# Side-chain changes in a nanobody against chorismate mutase

Target, *Brevundimonas* chorismate mutase: MSWSAPLSAEVLHKPQIVAVDARVDPAACQSMAEVRQGVDALDRALVALIAERQRYMEAAARIKPNRDAVHDDARIEDVVAKVLAAAEAQHLSPNIAEPVWRTLIDRCIAHEFSVYDRTRS

Starting nanobody, numbered sequentially: QVQLVESGGGLVQAGGSLRLSCAASGFTLDNYLAHWYRQAPGKEREWVAAIIFKLGKTHYADSVKGRFTISRDNAKNTVYLQMNSLKPEDTAVYYCNVKSVVIDDEEYEYWGQGTQVTVSA

The two are predicted to dock like this:
């Protein structure tokens, strides 16, 4: 008796829901304690998502053909443009979104260089 | 039929100006990021500038800041590159590239054929 499993399932990240702790709905908040609890709950979930984003930068350091490929100005502008389009759809202010993502990208590129240099000498 | 067509290249003396155009047909640029690239003979292609078509937000390579201006005309579905204070090192074939900011699929990336810019001393 023999079976074979599809190899594709082992390499694909399954869709997942990032859990966010229970919180008072923003429109229903009546105290700063409720506001802060809500913000803190969201920040824990954001950190988990950013940590996964960091792991994709580490994968990029493994895959890129040379050190010069790590910094790519055109790709940076592609990412920012996609983020701003998503922000519009979600009603997130571009005044928040753009500087946050430019800082995140900058720090992630620095991390990618560090990983590249430690592992690809 | 989907096309990007660059125009406006030519021969100009150092210190002169040219305006390049990139006109899209068969689709609208509303949800696209537009880039200009250039490639001099024997050199790698170099990113020059980007504009988020819907927002009009622009970014430039350091080598062209203050001399070049990227812009767009929504009604004409066209992106422009105004090149002032031209130098011999700006001599290259200039390419227009557009990528969807809402669809992450290479089917929604287009390149123009290029237009020659030659700057003489």
């Amino acid at each position: 008796m023999s079976w074979s499993a599809p190899l594709s399932a082992e390499v694909l990240h399954k869709p997942q829901i990032v859990a966010v702790d229970a919180r008072v709905d923003p429109a229903a908040c009546q105290s700063m304690a409720e506001v802060r609890q809500g913000v803190d709950a969201l920040d824990r979930a954001l950190v988990a998502l950013i940590a996964e984003r960091q792991r994709y930068m580490e994968a990029a350091a493994r895959i890129k053909p040379n050190r010069d490929a790590v910094h790519d100005d055109a790709r940076i502008e592609d990412v920012v443009a996609k983020v701003l389009a998503a922000a519009e759809a979600q009603h997130l202010s571009p005044n928040i979104a753009e500087p946050v993502w430019r800082t995140l990208i900058d720090r992630c590129i620095a991390h990618e260089f560090s990983v590249y240099d430690r592992t690809r000498s | 039929q989907v096309q990007l067509v660059e125009s406006g290249g030519g021969l100009v003396q150092a210190g002169g100006s040219l305006r390049l155009s990139c006109a899209a047909s068969g689709f609208t640029l509303d949800n696209y990021l537009a880039h200009w690239y250039r490639q001099a003979p024997g050199k790698e292609r170099e990113w020059v500038a980007a504009i988020i078509f819907k927002l009009g937000k622009t970014h430039y390579a350091d080598s062209v800041k203050g001399r070049f201006t990227i812009s767009r005309d929504n009604a004409k579905n066209t992106v422009y590159l105004q090149m002032n204070s031209l130098k011999p090192e700006d001599t290259a074939v200039y390419y227009c590239n557009v990528k969807s900011v809402v669809i992450d699929d290479e089917e929604y990336e287009y390149w123009g054929q290029g237009t020659q810019v030659t700057v003489s001393a």

All structures and binding outcomes described here were computed rather than measured.

## p.Leu33Ile and p.Lys99Arg

Binder Leu33 (CDR1) lay against target Glu77, Asp78 and Ala81, while Lys99 (CDR3) formed a salt bridge with target Asp78. Predicted affinity improved after these changes, and the variant became the reference. Ile33 kept the same neighbours and Arg99 kept the bridge, so the contacts did not explain the gain.

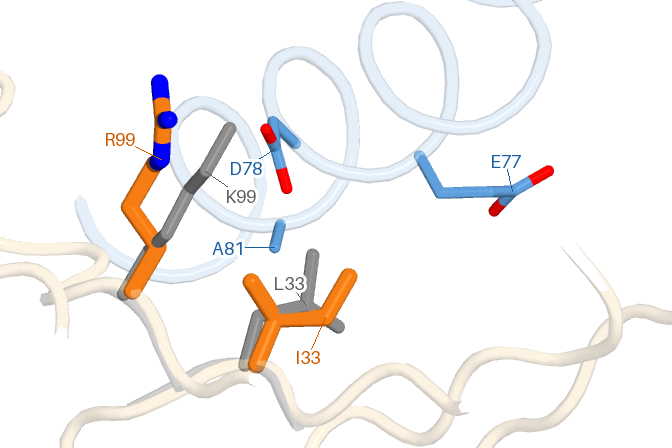
Changes p.Leu33Ile and p.Lys99Arg beside target Glu77, Asp78 and Ala81, with old side chains gray, new ones orange and target residues blue. In every panel, a dashed line is a polar contact in that particular model; only those that persist from model to model count as bonds in the text.

## p.Ile33Lys, p.His35Tyr, p.Arg99Ser and p.Ile103Trp

Binder Ile33, His35 and Arg99 converged on target Asp78, and Ile103 grazed target Lys82. Per the model, these changes probably impaired recognition. Lys33 bridged to target Asp78 and Trp103 gained packing, but Ser99 disengaged. Binder His59 and Val101 also lost target Arg102 and Lys82, respectively, and these losses perhaps outweighed the gains.

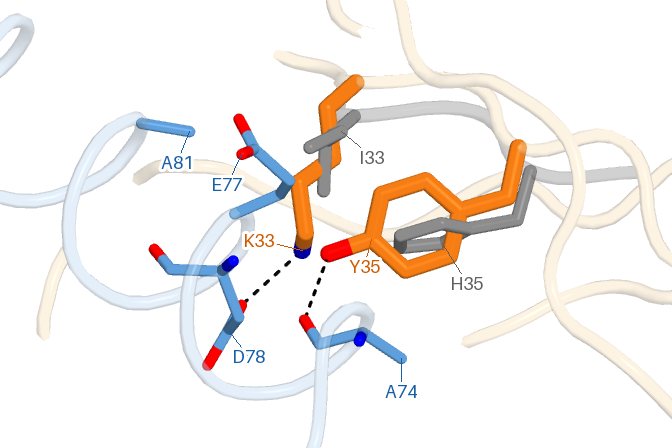
Changes p.Ile33Lys and p.His35Tyr beside target Ala74, Glu77, Asp78 and Ala81.

## p.Ile52Pro, p.Lys57Arg, p.Arg99Leu and p.Ser100Gly

Binder Ile52 (CDR2) touched target Ala81, Lys57 and Arg99 paired with target Glu98 and Asp78, and Ser100 skimmed target Lys82. The variant lost much of its predicted affinity and could not be placed reliably. Leucine cannot form a salt bridge, and proline and glycine may have disturbed the loops.

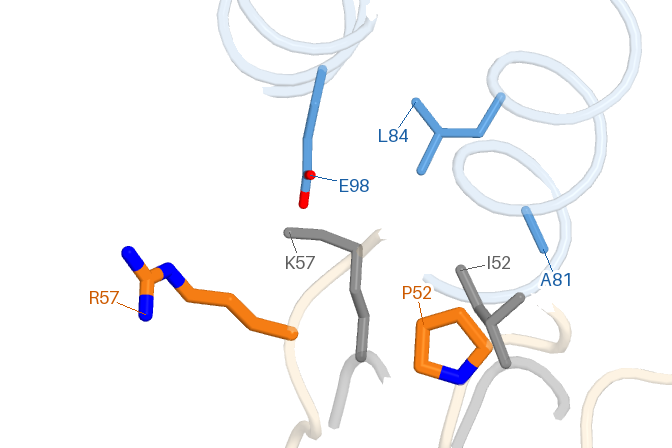
Changes p.Lys57Arg and p.Ile52Pro, overlaid on the reference pose, near target Ala81, Leu84 and Glu98.

## p.Ile103Tyr and p.Glu106Pro

In CDR3, Ile103 only brushed target Lys82, and Glu106 had no stable partner. Predicted affinity was essentially unchanged, and the reference stood. Neither new residue engaged the target steadily, which probably explained the indifference.

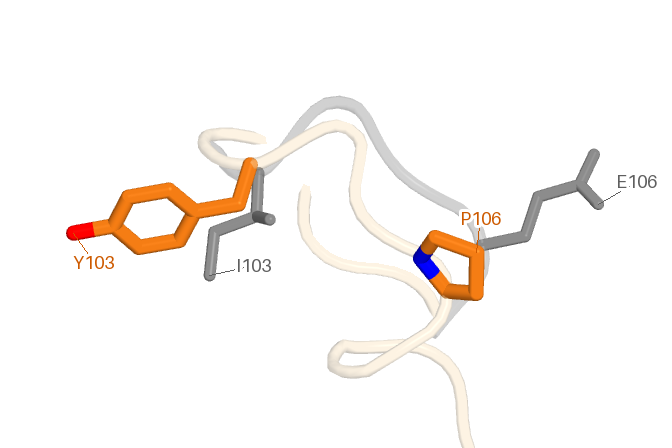
Changes p.Ile103Tyr and p.Glu106Pro in the binder.

## p.His35Trp, p.Ile52Val, p.His59Ala and p.Ile103Tyr

Binder His35 and His59 hydrogen-bonded to target Asp78 and Arg102, while Ile52 and Ile103 bordered target Ala81 and Lys82. Per the model, recognition was probably severely impaired. No dependable complex emerged; crowding by tryptophan and loss of the His59 bond were plausible causes.

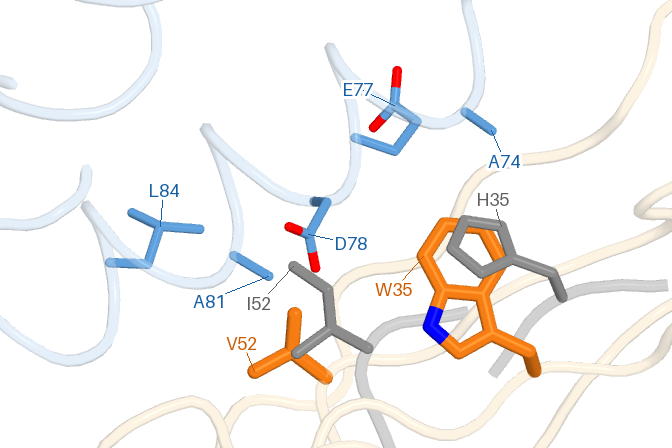
Changes p.His35Trp and p.Ile52Val near target Ala74, Asp78 and Ala81.

## p.Ala50Leu, p.Lys54Arg, p.Lys57His and p.Val102Arg

In CDR2, Ala50 rested against target Glu77, and Lys54 and Lys57 paired with target Glu88 and Glu98; Val102 (CDR3) had no steady contact. The variant lost predicted affinity sharply, and its placement was uncertain. Leucine may have been too bulky, and histidine, usually neutral, replaces lysine poorly in a salt bridge.

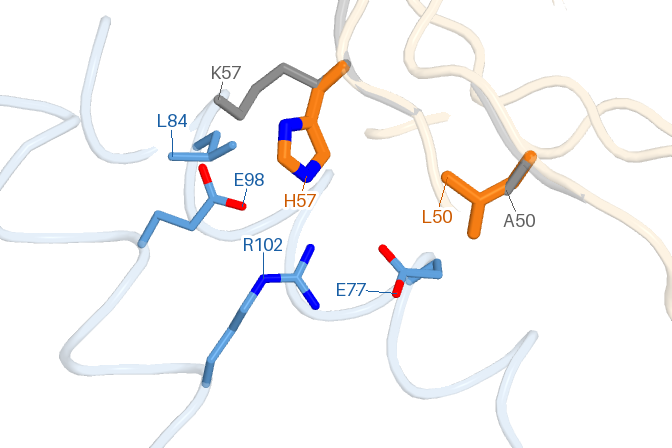
Changes p.Lys57His and p.Ala50Leu, overlaid on the reference pose, near target Glu77, Leu84 and Glu98.

## p.His35Gln, p.Ile52Thr, p.Lys54Arg and p.Ser100Thr

Binder His35, Ile52 and Lys54 engaged target Asp78, Ala81 and Glu88, respectively, with Ser100 just reaching target Lys82. Predicted affinity was greatly reduced. Without a trustworthy complex, weaker nonpolar packing at binder position 52 remained only one possible explanation.

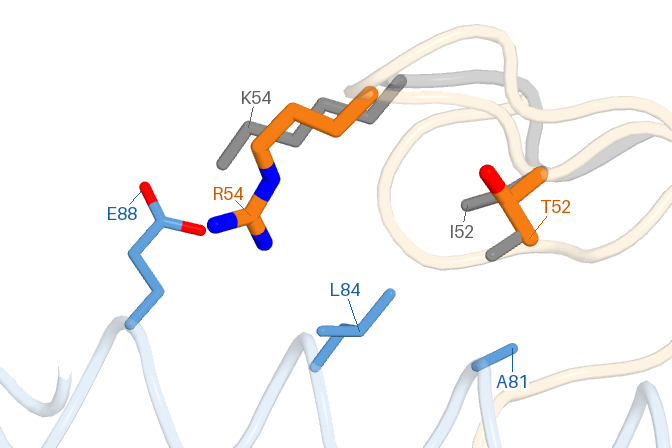
Changes p.Ile52Thr and p.Lys54Arg, overlaid on the reference pose, near target Ala81, Leu84 and Glu88.

## p.Ile33Ala, p.His35Lys, p.Lys57Arg and p.Val102Thr

Binder Ile33 and His35 met target Asp78, Lys57 reached target Leu84 and Glu98, and Val102 was unengaged. According to the model, these changes probably damaged recognition badly. The binding mode was unresolved, although alanine may have left a gap against the target helix.

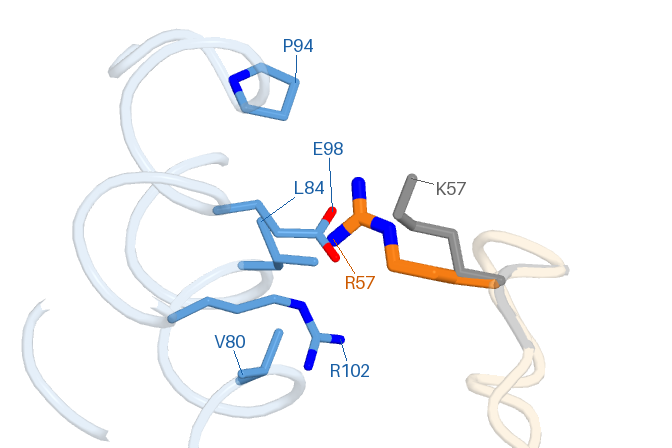
Change p.Lys57Arg, overlaid on the reference pose, near target Leu84, Glu98 and Arg102.

## p.Ile33Phe, p.Ile52Tyr, p.Leu55Ile and p.Ile103Glu

Binder Ile33 and Ile52 shared target Ala81, Leu55 covered target Leu84, and Ile103 grazed target Lys82. The variant suffered a large loss of predicted affinity, with no credible placement. The two aromatic rings perhaps overfilled a space suited to aliphatic side chains.

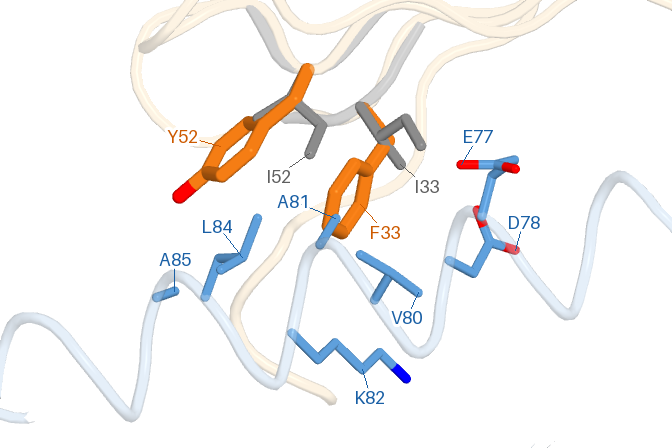
Changes p.Ile33Phe and p.Ile52Tyr, overlaid on the reference pose, near target Asp78, Ala81 and Leu84.

## p.Asp105Glu and p.Glu106Pro

Neither original CDR3 residue contacted the target steadily. Computed affinity stayed about the same, and the changes were not retained. Both replacements remained unengaged, suggesting tolerant positions, and a new salt bridge from binder Glu107 to target Lys82 brought no evident benefit.

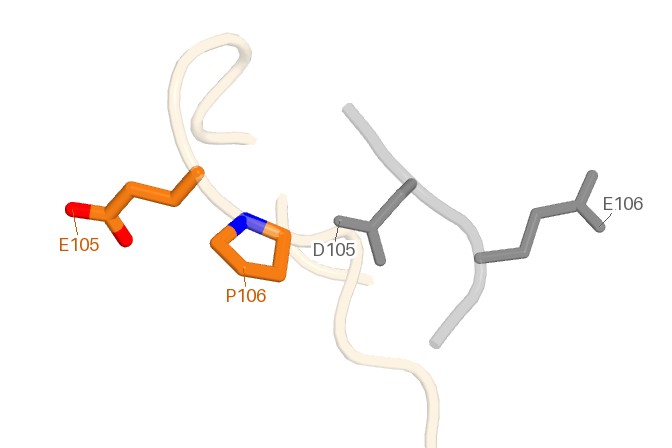
Changes p.Glu106Pro and p.Asp105Glu, with the reference overlaid on the variant's pose.

## p.Ala50Asn and p.Leu55Thr

In CDR2, Ala50 and Leu55 lay against target Glu77 and Leu84. Per the model, this pair probably weakened recognition greatly. No reliable arrangement was found, but both changes put polar groups at packing sites, where shedding water may have been costly.

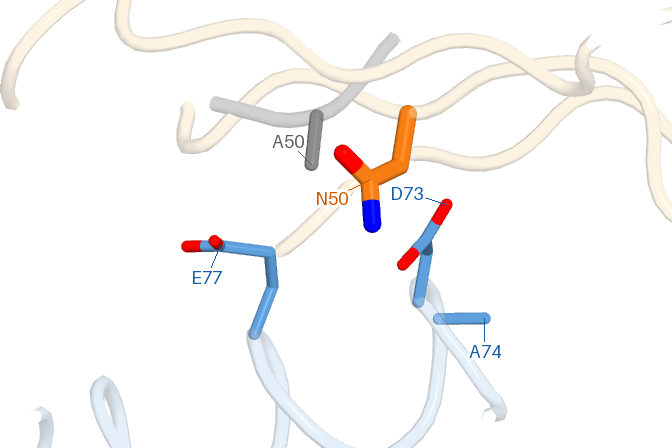
Change p.Ala50Asn near target Asp73, Ala74 and Glu77.

## p.Arg99Lys, p.Ser100Thr, p.Val102Leu and p.Ile103Tyr

In CDR3, Arg99 bridged to target Asp78, Ser100 and Ile103 skimmed target Lys82, and Val102 lacked a partner. The variant gained predicted affinity and became the reference. Lys99 added packing to the bridge, Thr100 and Leu102 made only marginal contacts, and Tyr103 settled against target Lys82 and Ala86. Because the same tyrosine had made no steady contact alongside p.Glu106Pro, its packing probably depended on the surrounding loop.

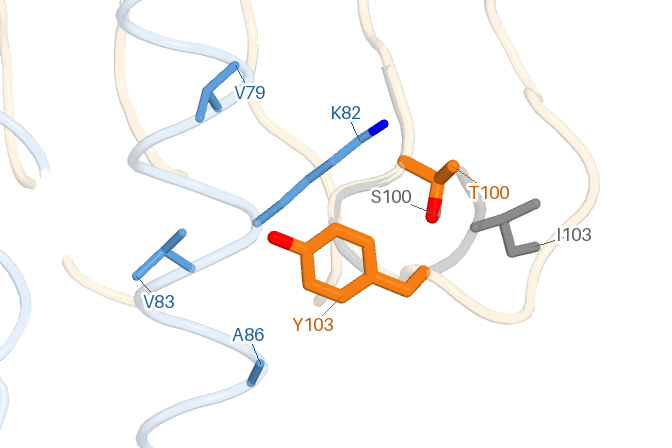
Changes p.Ile103Tyr and p.Ser100Thr near target Lys82 and Ala86, with the previous binder overlaid on the variant's pose.

## p.Ile52Pro and p.Tyr103Leu

Binder Ile52 contacted target Ala81, and Tyr103 spanned target Lys82 and Ala86. Predicted affinity fell steeply. Pro52 scarcely reached its partner, and Leu103 retained only target Lys82. Binder Trp47 and Lys57 also lost their links to target Glu77 and Glu98, suggesting a shift around CDR2.

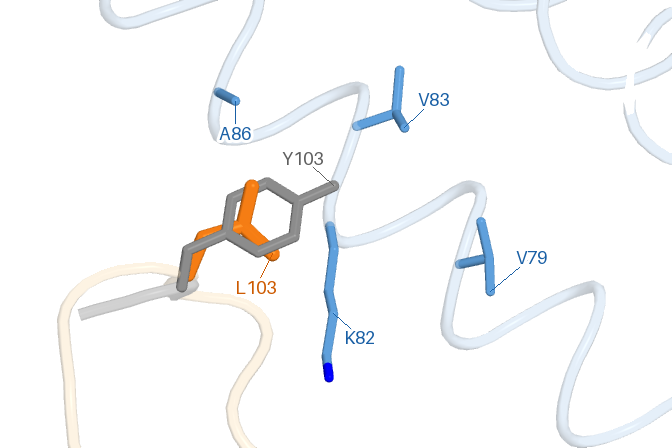
Change p.Tyr103Leu beside target Lys82, Val83 and Ala86.

## p.Ile52Trp, p.Lys54Tyr, p.Lys99Asn and p.Val101Tyr

Binder Ile52 and Val101 both touched target Ala81, while Lys54 and Lys99 paired with target Glu88 and Asp78. The model indicated that recognition was probably far poorer, and gave no dependable geometry. Removing both positive charges while adding bulky rings likely spoiled charge pairing and fit.

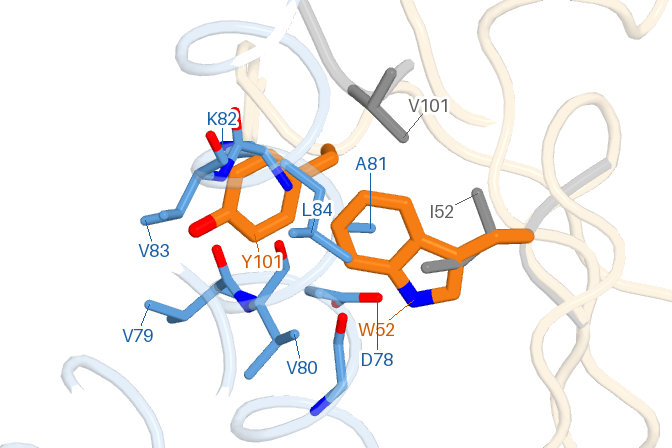
Changes p.Val101Tyr and p.Ile52Trp, overlaid on the reference pose, near target Ala81, Lys82 and Leu84.

## p.Val101Thr and p.Tyr103Ile

Binder Val101 nestled against target Ala81, Lys82 and Ala85, and Tyr103 against target Lys82 and Ala86. The variant lost predicted affinity. Thr101, similar in shape but more polar, kept only target Ala81, and Ile103 made no lasting contact, so diminished CDR3 packing was the likely cause.

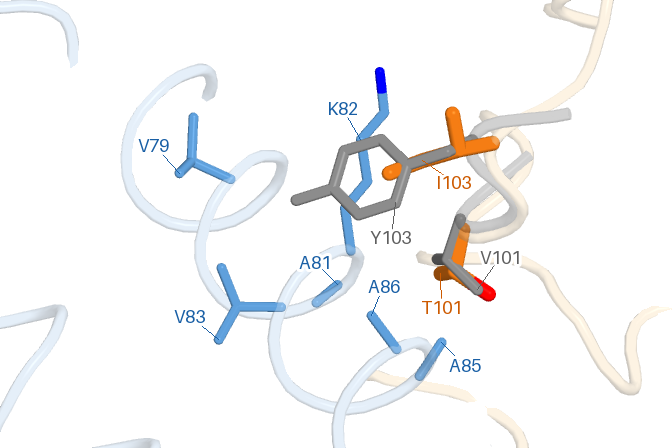
Changes p.Val101Thr and p.Tyr103Ile beside target Ala81, Lys82, Ala85 and Ala86.

## p.Ile33Thr and p.Tyr103Asp

Binder Ile33 covered target Glu77, Asp78 and Ala81, and Tyr103 met target Lys82 and Ala86. Per the model, these changes probably impaired recognition severely. The complex was too uncertain to interpret, but smaller, more polar residues plausibly sacrificed packing at both sites.

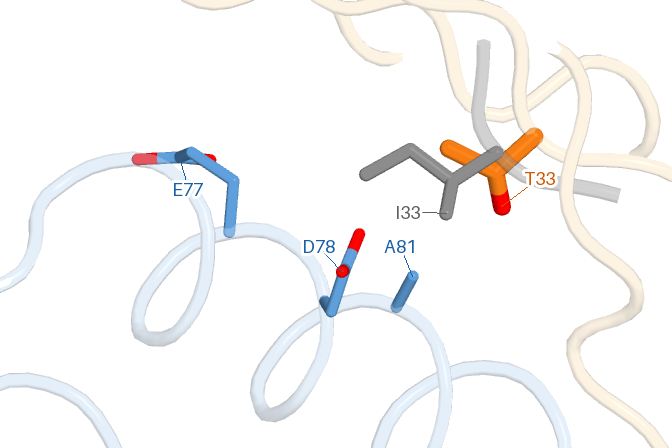
Change p.Ile33Thr near target Glu77, Asp78 and Ala81.

## The resulting design

The best design carried p.Leu33Ile, p.Ser100Thr, p.Val102Leu and p.Ile103Tyr, with lysine restored at position 99. It was predicted to bind far better than the starting nanobody, although its interface was modelled with only moderate confidence.

Final sequence: QVQLVESGGGLVQAGGSLRLSCAASGFTLDNYIAHWYRQAPGKEREWVAAIIFKLGKTHYADSVKGRFTISRDNAKNTVYLQMNSLKPEDTAVYYCNVKTVLYDDEEYEYWGQGTQVTVSA

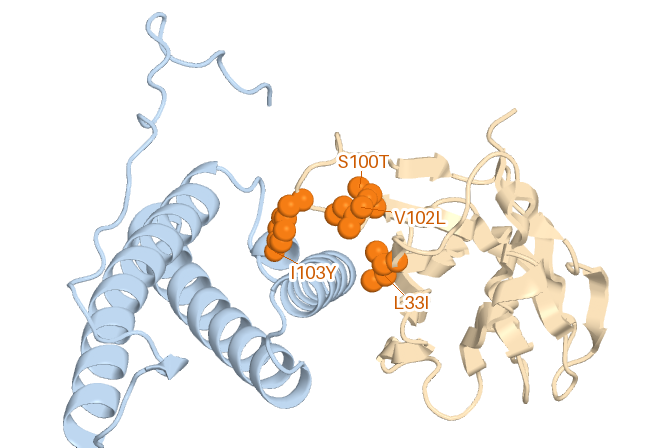
The final complex, with the target pale blue, the binder pale orange and side chains differing from the start as orange spheres.

The predictions favored a binder that covered the target's helical surface with nonpolar side chains and paired with its acidic residues. Aliphatic Ile33, Ile52 and Val101 surrounded target Ala81, Leu55 met target Leu84, and aromatic Tyr103, in a suitable loop, reached target Lys82 and Ala86. Binder lysines 54, 57 and 99 matched target Glu88, Glu98 and Asp78, while His35 and His59 supplied hydrogen bonds. Small Ala50 fitted against target Glu77, and framework Tyr37 and Trp47, never varied, contacted target Ala74.

Because changes always came in groups, these preferences remained inferences. Binder positions 105 and 106 appeared tolerant. Elsewhere, the predictions favored keeping the salt bridges and avoiding proline at position 52, bulky rings around target Ala81, and polar replacements at the nonpolar packing sites.